# Mutating a minibinder against a bacterial VRR-NUC domain-containing protein

Target sequence: MRERDIQALIKQYLQLKGWFVVKIHQSLGSYRGIADLYALKDGEHVWIEVKTPKGRTSKYQERFKEEIESHGGRYIVARGIEDLQKAGL

Starting binder: MSKEDIKGMAENALSLAKEGNMDVDEKAIKKAADKAIKAFEKAGSEEEKKKVMQGLFDSLASIFASYSDKAYKIFYSFMYPIFRAILQ

Modelled complex:
Amino acid sequence: MRERDIQALIKQYLQLKGWFVVKIHQSLGSYRGIADLYALKDGEHVWIEVKTPKGRTSKYQERFKEEIESHGGRYIVARGIEDLQKAGL
Amino acid sequence: MSKEDIKGMAENALSLAKEGNMDVDEKAIKKAADKAIKAFEKAGSEEEKKKVMQGLFDSLASIFASYSDKAYKIFYSFMYPIFRAILQ
């Protein structure tokens, strides 16, 4: 299954659970390490990085994760819907 | 930082408005991006380029704020981490 297919499934799942979901455009020049999706529900904001089963987190993704978490946000790496469920979504 | 970052901020702002059913001034978003691109092309230092990006962020924030306080808060929560990533 391609990463974009997993991303679409995750977006659909979150929308069905009542999340406002935005796909982040990532064709930006120096734009490095941002997540694939942003989700909002009841004041909770969650950034989701979608990976294939063997995908690894880059140092740029770790920097973005740190930025999100330092401001009280939530950052999740998901390889499927199960990872979201394990995180309580 | 590049002009693509400016285009990306504008595209993400438009996507946020669409997904959130916020009828913000989309022409103003595009105008702010065009102005930022022109200023970016004239910028001679990294510090000047950062000021251009800050100006773009502030302009976009104001556009969402003009729609509603809730829209501003959503915009800030969404765009600020992206903006910070661009400056780093």

All structures and binding effects described here were computed, and none was measured.

## Isoleucine 74 to threonine, isoleucine 86 to leucine, glutamine 88 to arginine

This mutant ranked lower than the parent sequence, the best design so far, and could not be placed reliably. In the binder's fourth helix, Ile74 had packed against target Leu40 and Ile86 against target Tyr31, while the terminal Gln88 only grazed the target. Threonine may have been too polar beside a leucine.

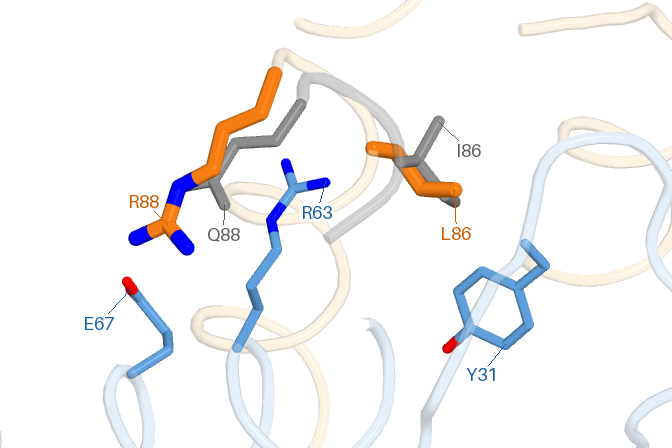
Leu86 and Arg88 overlaid on the parent pose near target Tyr31, Arg63 and Glu67, with old side chains gray, new ones orange and target residues blue. The close-ups each come from a single predicted structure, whose polar contacts are dashed; a bond that most other predictions lack is treated as absent in the text.

## Asparagine 12 to isoleucine, leucine 16 to methionine, serine 66 to glycine

The modelled interface deteriorated sharply, leaving no trustworthy pose. In the binder's first helix, Asn12 had hydrogen-bonded to the backbone of target His25, which an isoleucine side chain cannot do, and Leu16 had rested on target Phe20. Ser66 had no steady contact, though glycine could have loosened the third helix.

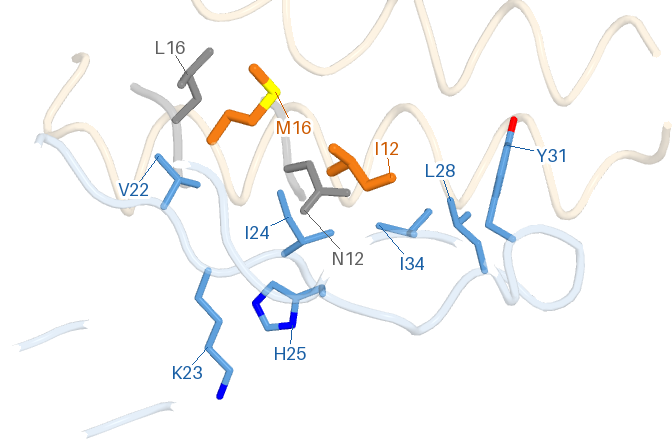
Ile12 and Met16 with target Val22, Ile24 and His25.

## Methionine 1 to tyrosine, glutamate 4 to valine, leucine 16 to phenylalanine

These mutations ranked far lower, with the binding mode uncertain. Binder Met1 had bonded to target Ser30 through its backbone, which tyrosine retains, and Glu4 had only brushed the same loop. Crowding of target Phe20 by the new ring at 16 was one possible cause.

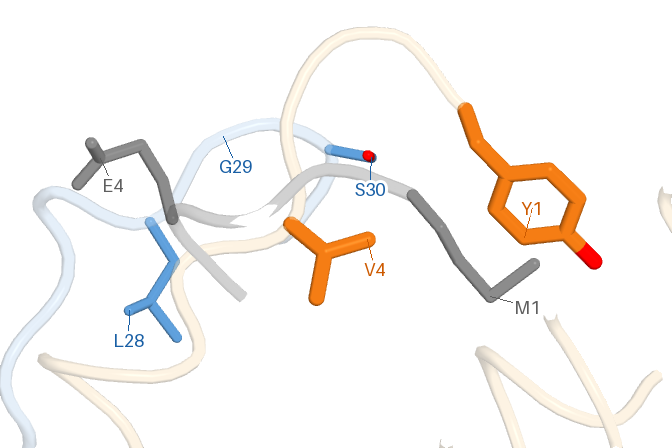
Tyr1 and Val4 overlaid on the parent pose beside target Leu28, Gly29 and Ser30.

## Isoleucine 74 to valine, phenylalanine 78 to leucine, proline 81 to phenylalanine

The mutant fell far below the parent sequence and did not dock convincingly. Binder Phe78 had lain on target Val22, Ile24 and Tyr38, and Pro81 against target Trp47, Phe64 and Ile68. Shrinking positions 74 and 78 while enlarging 81 probably spoiled the hydrophobic fit.

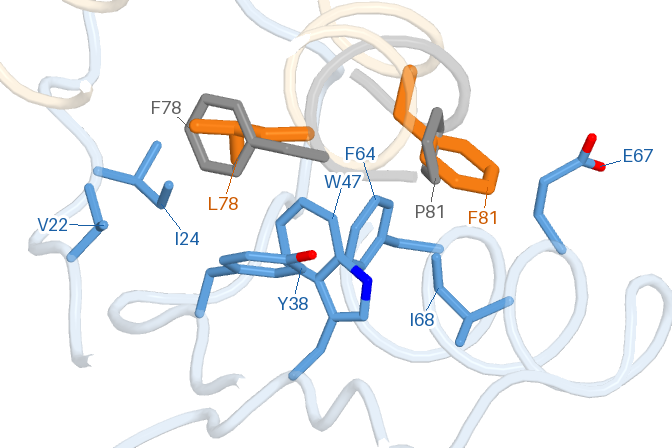
Leu78 and Phe81 with target Val22, Tyr38, Trp47 and Phe64.

## Aspartate 5 to serine, glycine 20 to methionine, arginine 84 to asparagine

A large drop in rank followed, without a dependable pose. Binder Asp5 had hydrogen-bonded to target Ser30, and Arg84 had formed a salt bridge with target Glu67 that neutral asparagine cannot make. Methionine added bulk where Gly20 had skimmed target Phe20.

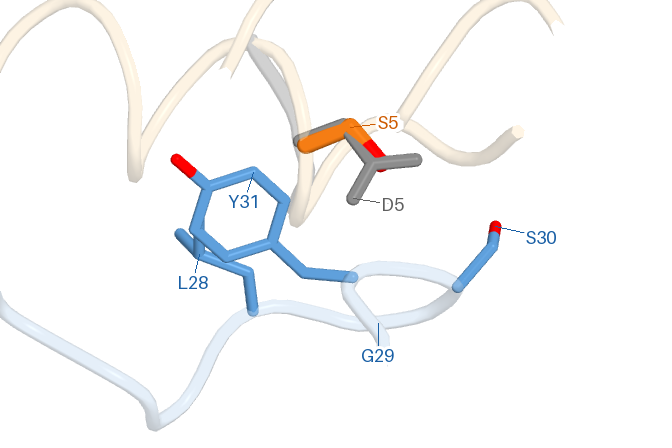
Ser5 overlaid on the parent pose near target Gly29, Ser30 and Tyr31.

## Glutamate 4 to lysine, glycine 20 to isoleucine, phenylalanine 78 to histidine

This combination ranked much lower, and its placement was unresolved. Histidine kept a ring at binder position 78, but a polar one, probably ill suited to target Val22 and Ile24. The other two mutations altered marginal contacts.

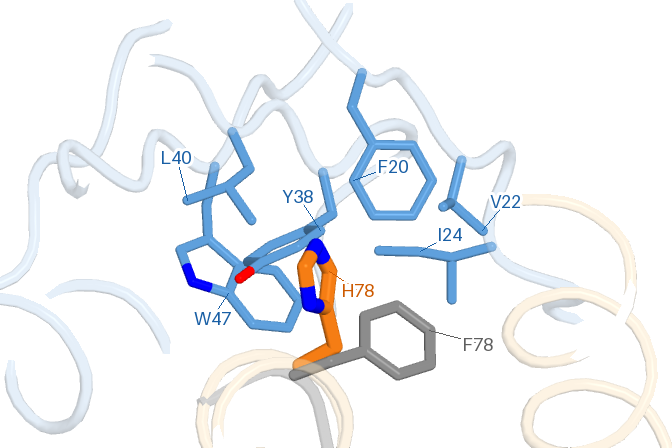
His78 overlaid on the parent pose among target Val22, Ile24 and Tyr38.

## Glycine 8 to methionine, glycine 20 to methionine, phenylalanine 78 to leucine

The modelled interface deteriorated severely, and no clear complex emerged. The two binder glycines had made only glancing contact with target Leu28 and Phe20, respectively. Leucine again removed the aromatic ring at 78, but its effect could not be separated from that of the methionines.

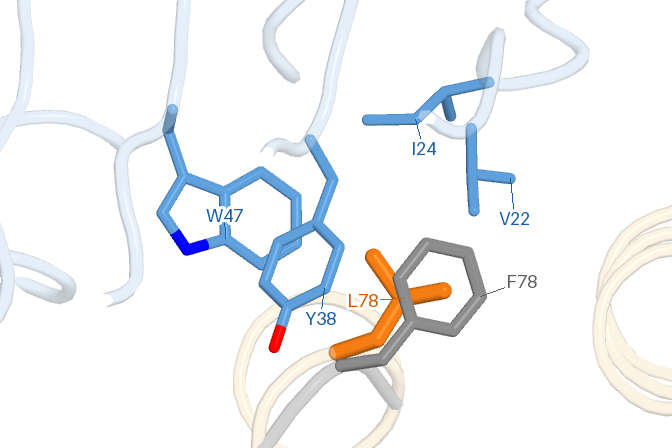
Leu78 overlaid on the parent pose with target Val22, Ile24 and Tyr38.

## Asparagine 12 to glycine, glutamate 19 to valine, tyrosine 80 to leucine

The mutant ranked far lower and lacked a credible pose. Glycine removed the binder side chain that had bonded to target His25. Glu19 had lain along target Phe20 and Val22, and Tyr80 against target His71, so the shorter replacements may also have lost packing.

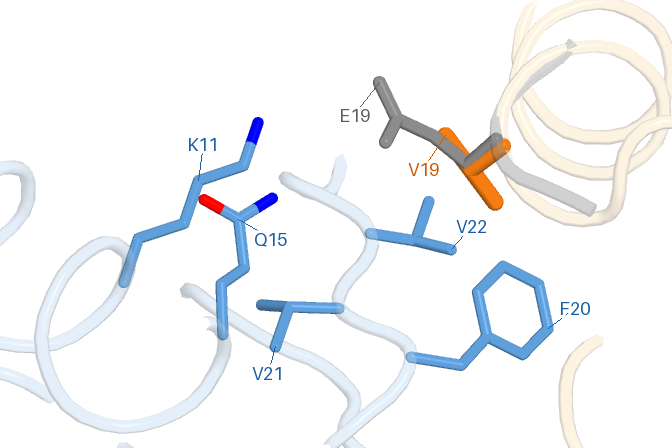
Val19 overlaid on the parent pose near target Lys11, Phe20 and Val22.

## Asparagine 12 to glutamine, glycine 20 to tyrosine, isoleucine 82 to tyrosine

Here too the rank fell steeply, with no settled binding mode. Glutamine kept the amide at binder position 12, but its extra carbon could have misaligned the bond to target His25. Tyrosine may have been too large where Ile82 had packed against target Tyr31 and Trp47.

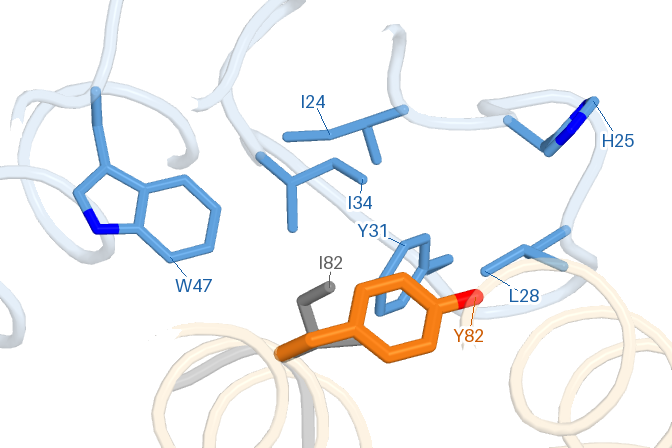
Tyr82 overlaid on the parent pose among target Tyr31, Ile34 and Trp47.

## Glutamate 4 to aspartate, alanine 28 to glycine, phenylalanine 78 to methionine

This mutant ranked well below the parent sequence and could not be positioned with confidence. Binder Glu4 had contributed little contact and Ala28, in the second helix, none that persisted. Flexible methionine perhaps covered target Val22, Ile24 and Tyr38 less well than a flat ring.

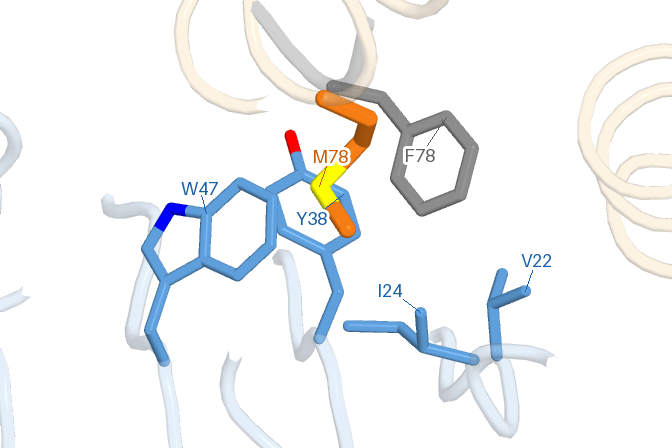
Met78 overlaid on the parent pose with target Val22, Ile24 and Tyr38.

## Aspartate 5 to tyrosine, leucine 16 to tyrosine, isoleucine 82 to tyrosine

The three tyrosines made the modelled interface deteriorate badly, leaving its geometry in doubt. They replaced the binder's carboxylate at target Ser30 and its aliphatic contacts with target Phe20 and Trp47. Any of the rings might have been too bulky.

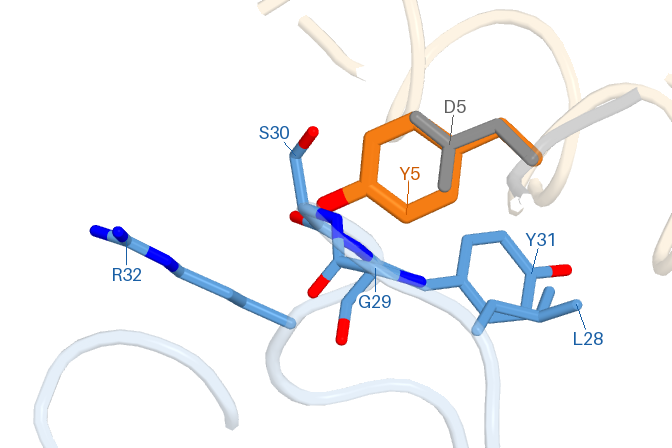
Tyr5 overlaid on the parent pose beside target Ser30, Tyr31 and Arg32.

## Serine 2 to alanine, leucine 16 to methionine, glutamine 88 to phenylalanine

The mutant ranked far lower, again without reliable docking. Binder Ser2 and Gln88 had scarcely met the target, so suspicion fell on the loss of Leu16 from target Phe20, although the contacts hardly explained so large a fall.

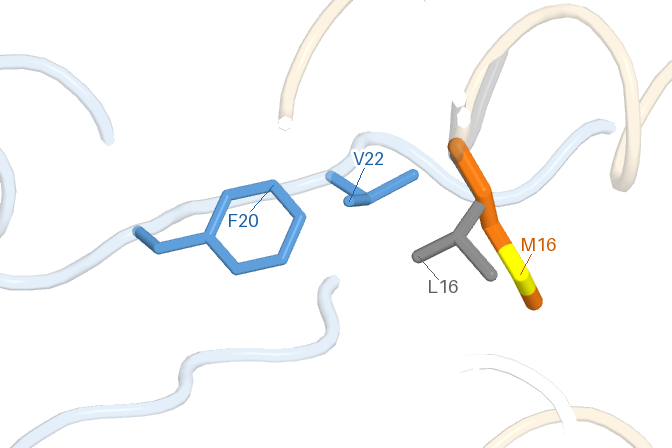
Met16 overlaid on the parent pose with target Phe20 and Val22.

## Glutamate 4 to aspartate, serine 77 to methionine, phenylalanine 78 to isoleucine

The rank dropped heavily, and the pose was indeterminate. Binder Ser77 had just reached target Tyr38 and Trp47, where methionine may have lacked room. Isoleucine probably could not reproduce the broad face of Phe78.

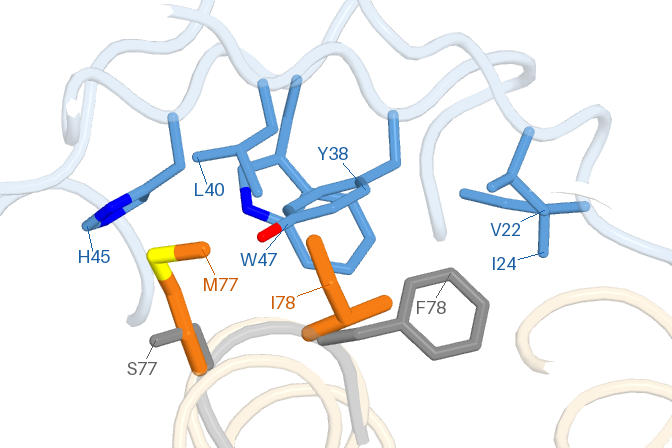
Met77 and Ile78 overlaid on the parent pose near target Val22, Tyr38 and Trp47.

## Leucine 16 to isoleucine, phenylalanine 78 to tryptophan, arginine 84 to lysine

Though chemically conservative, these mutations ranked far lower and gave no convincing complex. The binder kept a hydrophobe for target Phe20, an aromatic for target Tyr38 and a positive charge for target Glu67, suggesting that shape mattered at one or more of these sites.

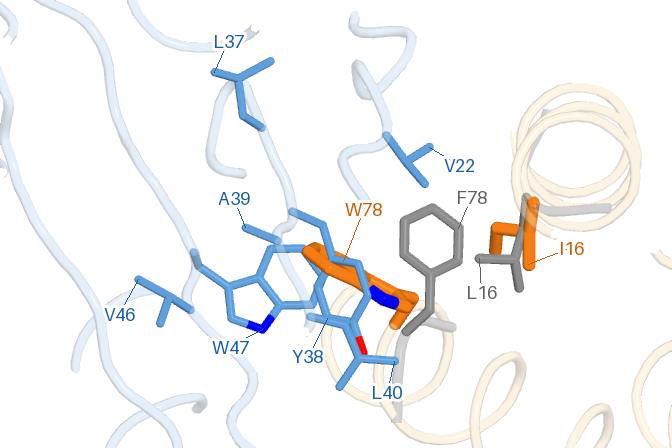
Ile16 and Trp78 with target Val22, Tyr38, Leu40 and Trp47.

## Glycine 8 to methionine, glutamate 11 to lysine, serine 77 to proline

The modelled interface improved greatly, and this mutant became the parent sequence. Where binder Gly8 had only grazed target Leu28, methionine packed against target His25, Gln26, Ser27 and Ile34. Binder Lys11 lay against His25 as glutamate had, and Pro77, like serine, only skimmed target Tyr38 and Trp47.

Elsewhere, binder Met1 and Asp5 lost their hydrogen bonds to target Ser30. Asp5 gained a salt bridge with target Arg32, which also bonded to the backbone of binder Ile86. Met8 plausibly filled space against this loop, though no mutant isolated it. Its earlier poor showing may have reflected the accompanying mutations at 20 and 78.

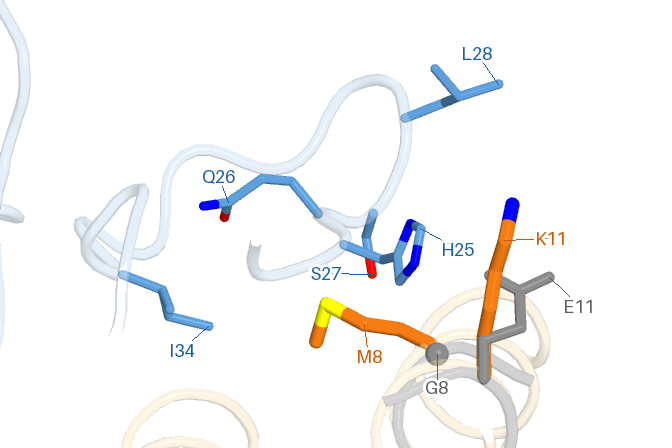
Met8 and Lys11 with target His25, Gln26, Ser27 and Ile34.

## Glutamate 4 to lysine, proline 77 to alanine, isoleucine 82 to valine

Against the new parent sequence, this mutant ranked far lower and lost its defined pose. Binder Ile82 had been packing against target Ile34 and Trp47, and the smaller valine may have left a gap. Glu4 and Pro77 had made only light contacts, though removing proline could have altered the fourth helix.

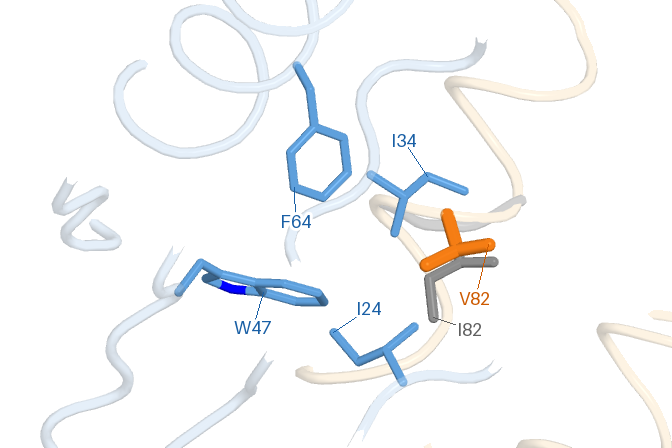
Val82 with target Ile24, Ile34, Trp47 and Phe64.

## Glutamate 4 to aspartate, serine 15 to alanine, tyrosine 67 to serine

This mutant ranked higher and was carried forward. Binder Asp4 brushed target Leu28 as well as Ser27, Ala15 kept serine's light contact with target Val22, Lys23 and His25, and position 67 still had no steady partner. These contacts did not explain the gain, although alanine may have stabilized the first helix.

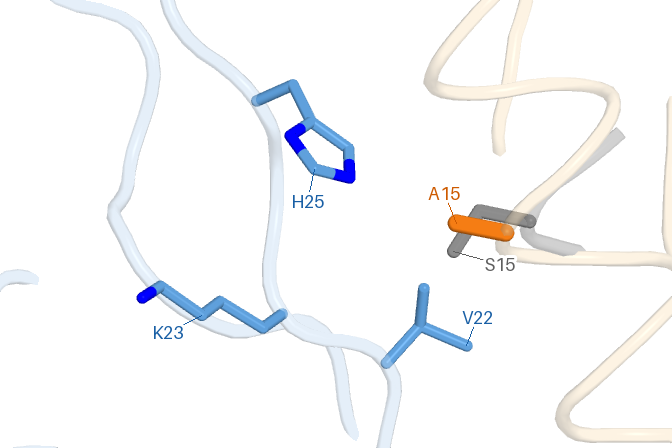
Ala15 beside target Val22, Lys23 and His25.

## What the target wants from a binder

The last mutant was the best overall, ranking far above the start with a confidently modelled interface. It carried the new residues Asp4, Met8, Lys11, Ala15, Ser67 and Pro77.

Final binder: MSKDDIKMMAKNALALAKEGNMDVDEKAIKKAADKAIKAFEKAGSEEEKKKVMQGLFDSLASIFASSSDKAYKIFYPFMYPIFRAILQ

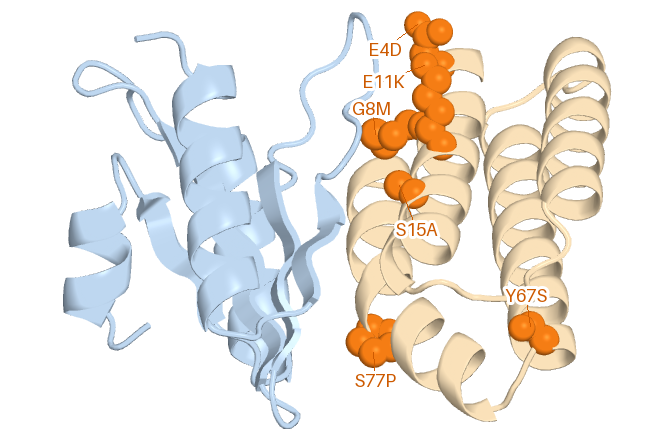
The final complex, with the target pale blue, the binder pale orange and side chains that differ from the start as orange spheres.

The predictions favored closely fitted hydrophobic side chains on the binder's fourth helix: Ile74 against target Leu40, Pro77 against His45, aromatic Phe78 over Val22, Ile24 and Tyr38, compact Pro81 against Trp47, Phe64 and Ile68, and Ile82 against Ile34 and Trp47. On the first helix, they favored a long, flexible Met8 against the target's His25 loop, the short amide of Asn12 for the His25 backbone, and Leu16 on target Phe20. Complementary charges completed the modelled interface, pairing binder Asp5, Glu19 and Arg84 with target Arg32, Lys11 and Glu67, respectively.

The predictions argued against replacing binder Asn12, Leu16, Phe78 or Ile82, even conservatively, and against bulk at Gly20. Since mutations always came in threes, these remain inferences about individual positions. Both gains came from keeping those residues and changing others, mostly at sites with little previous contact.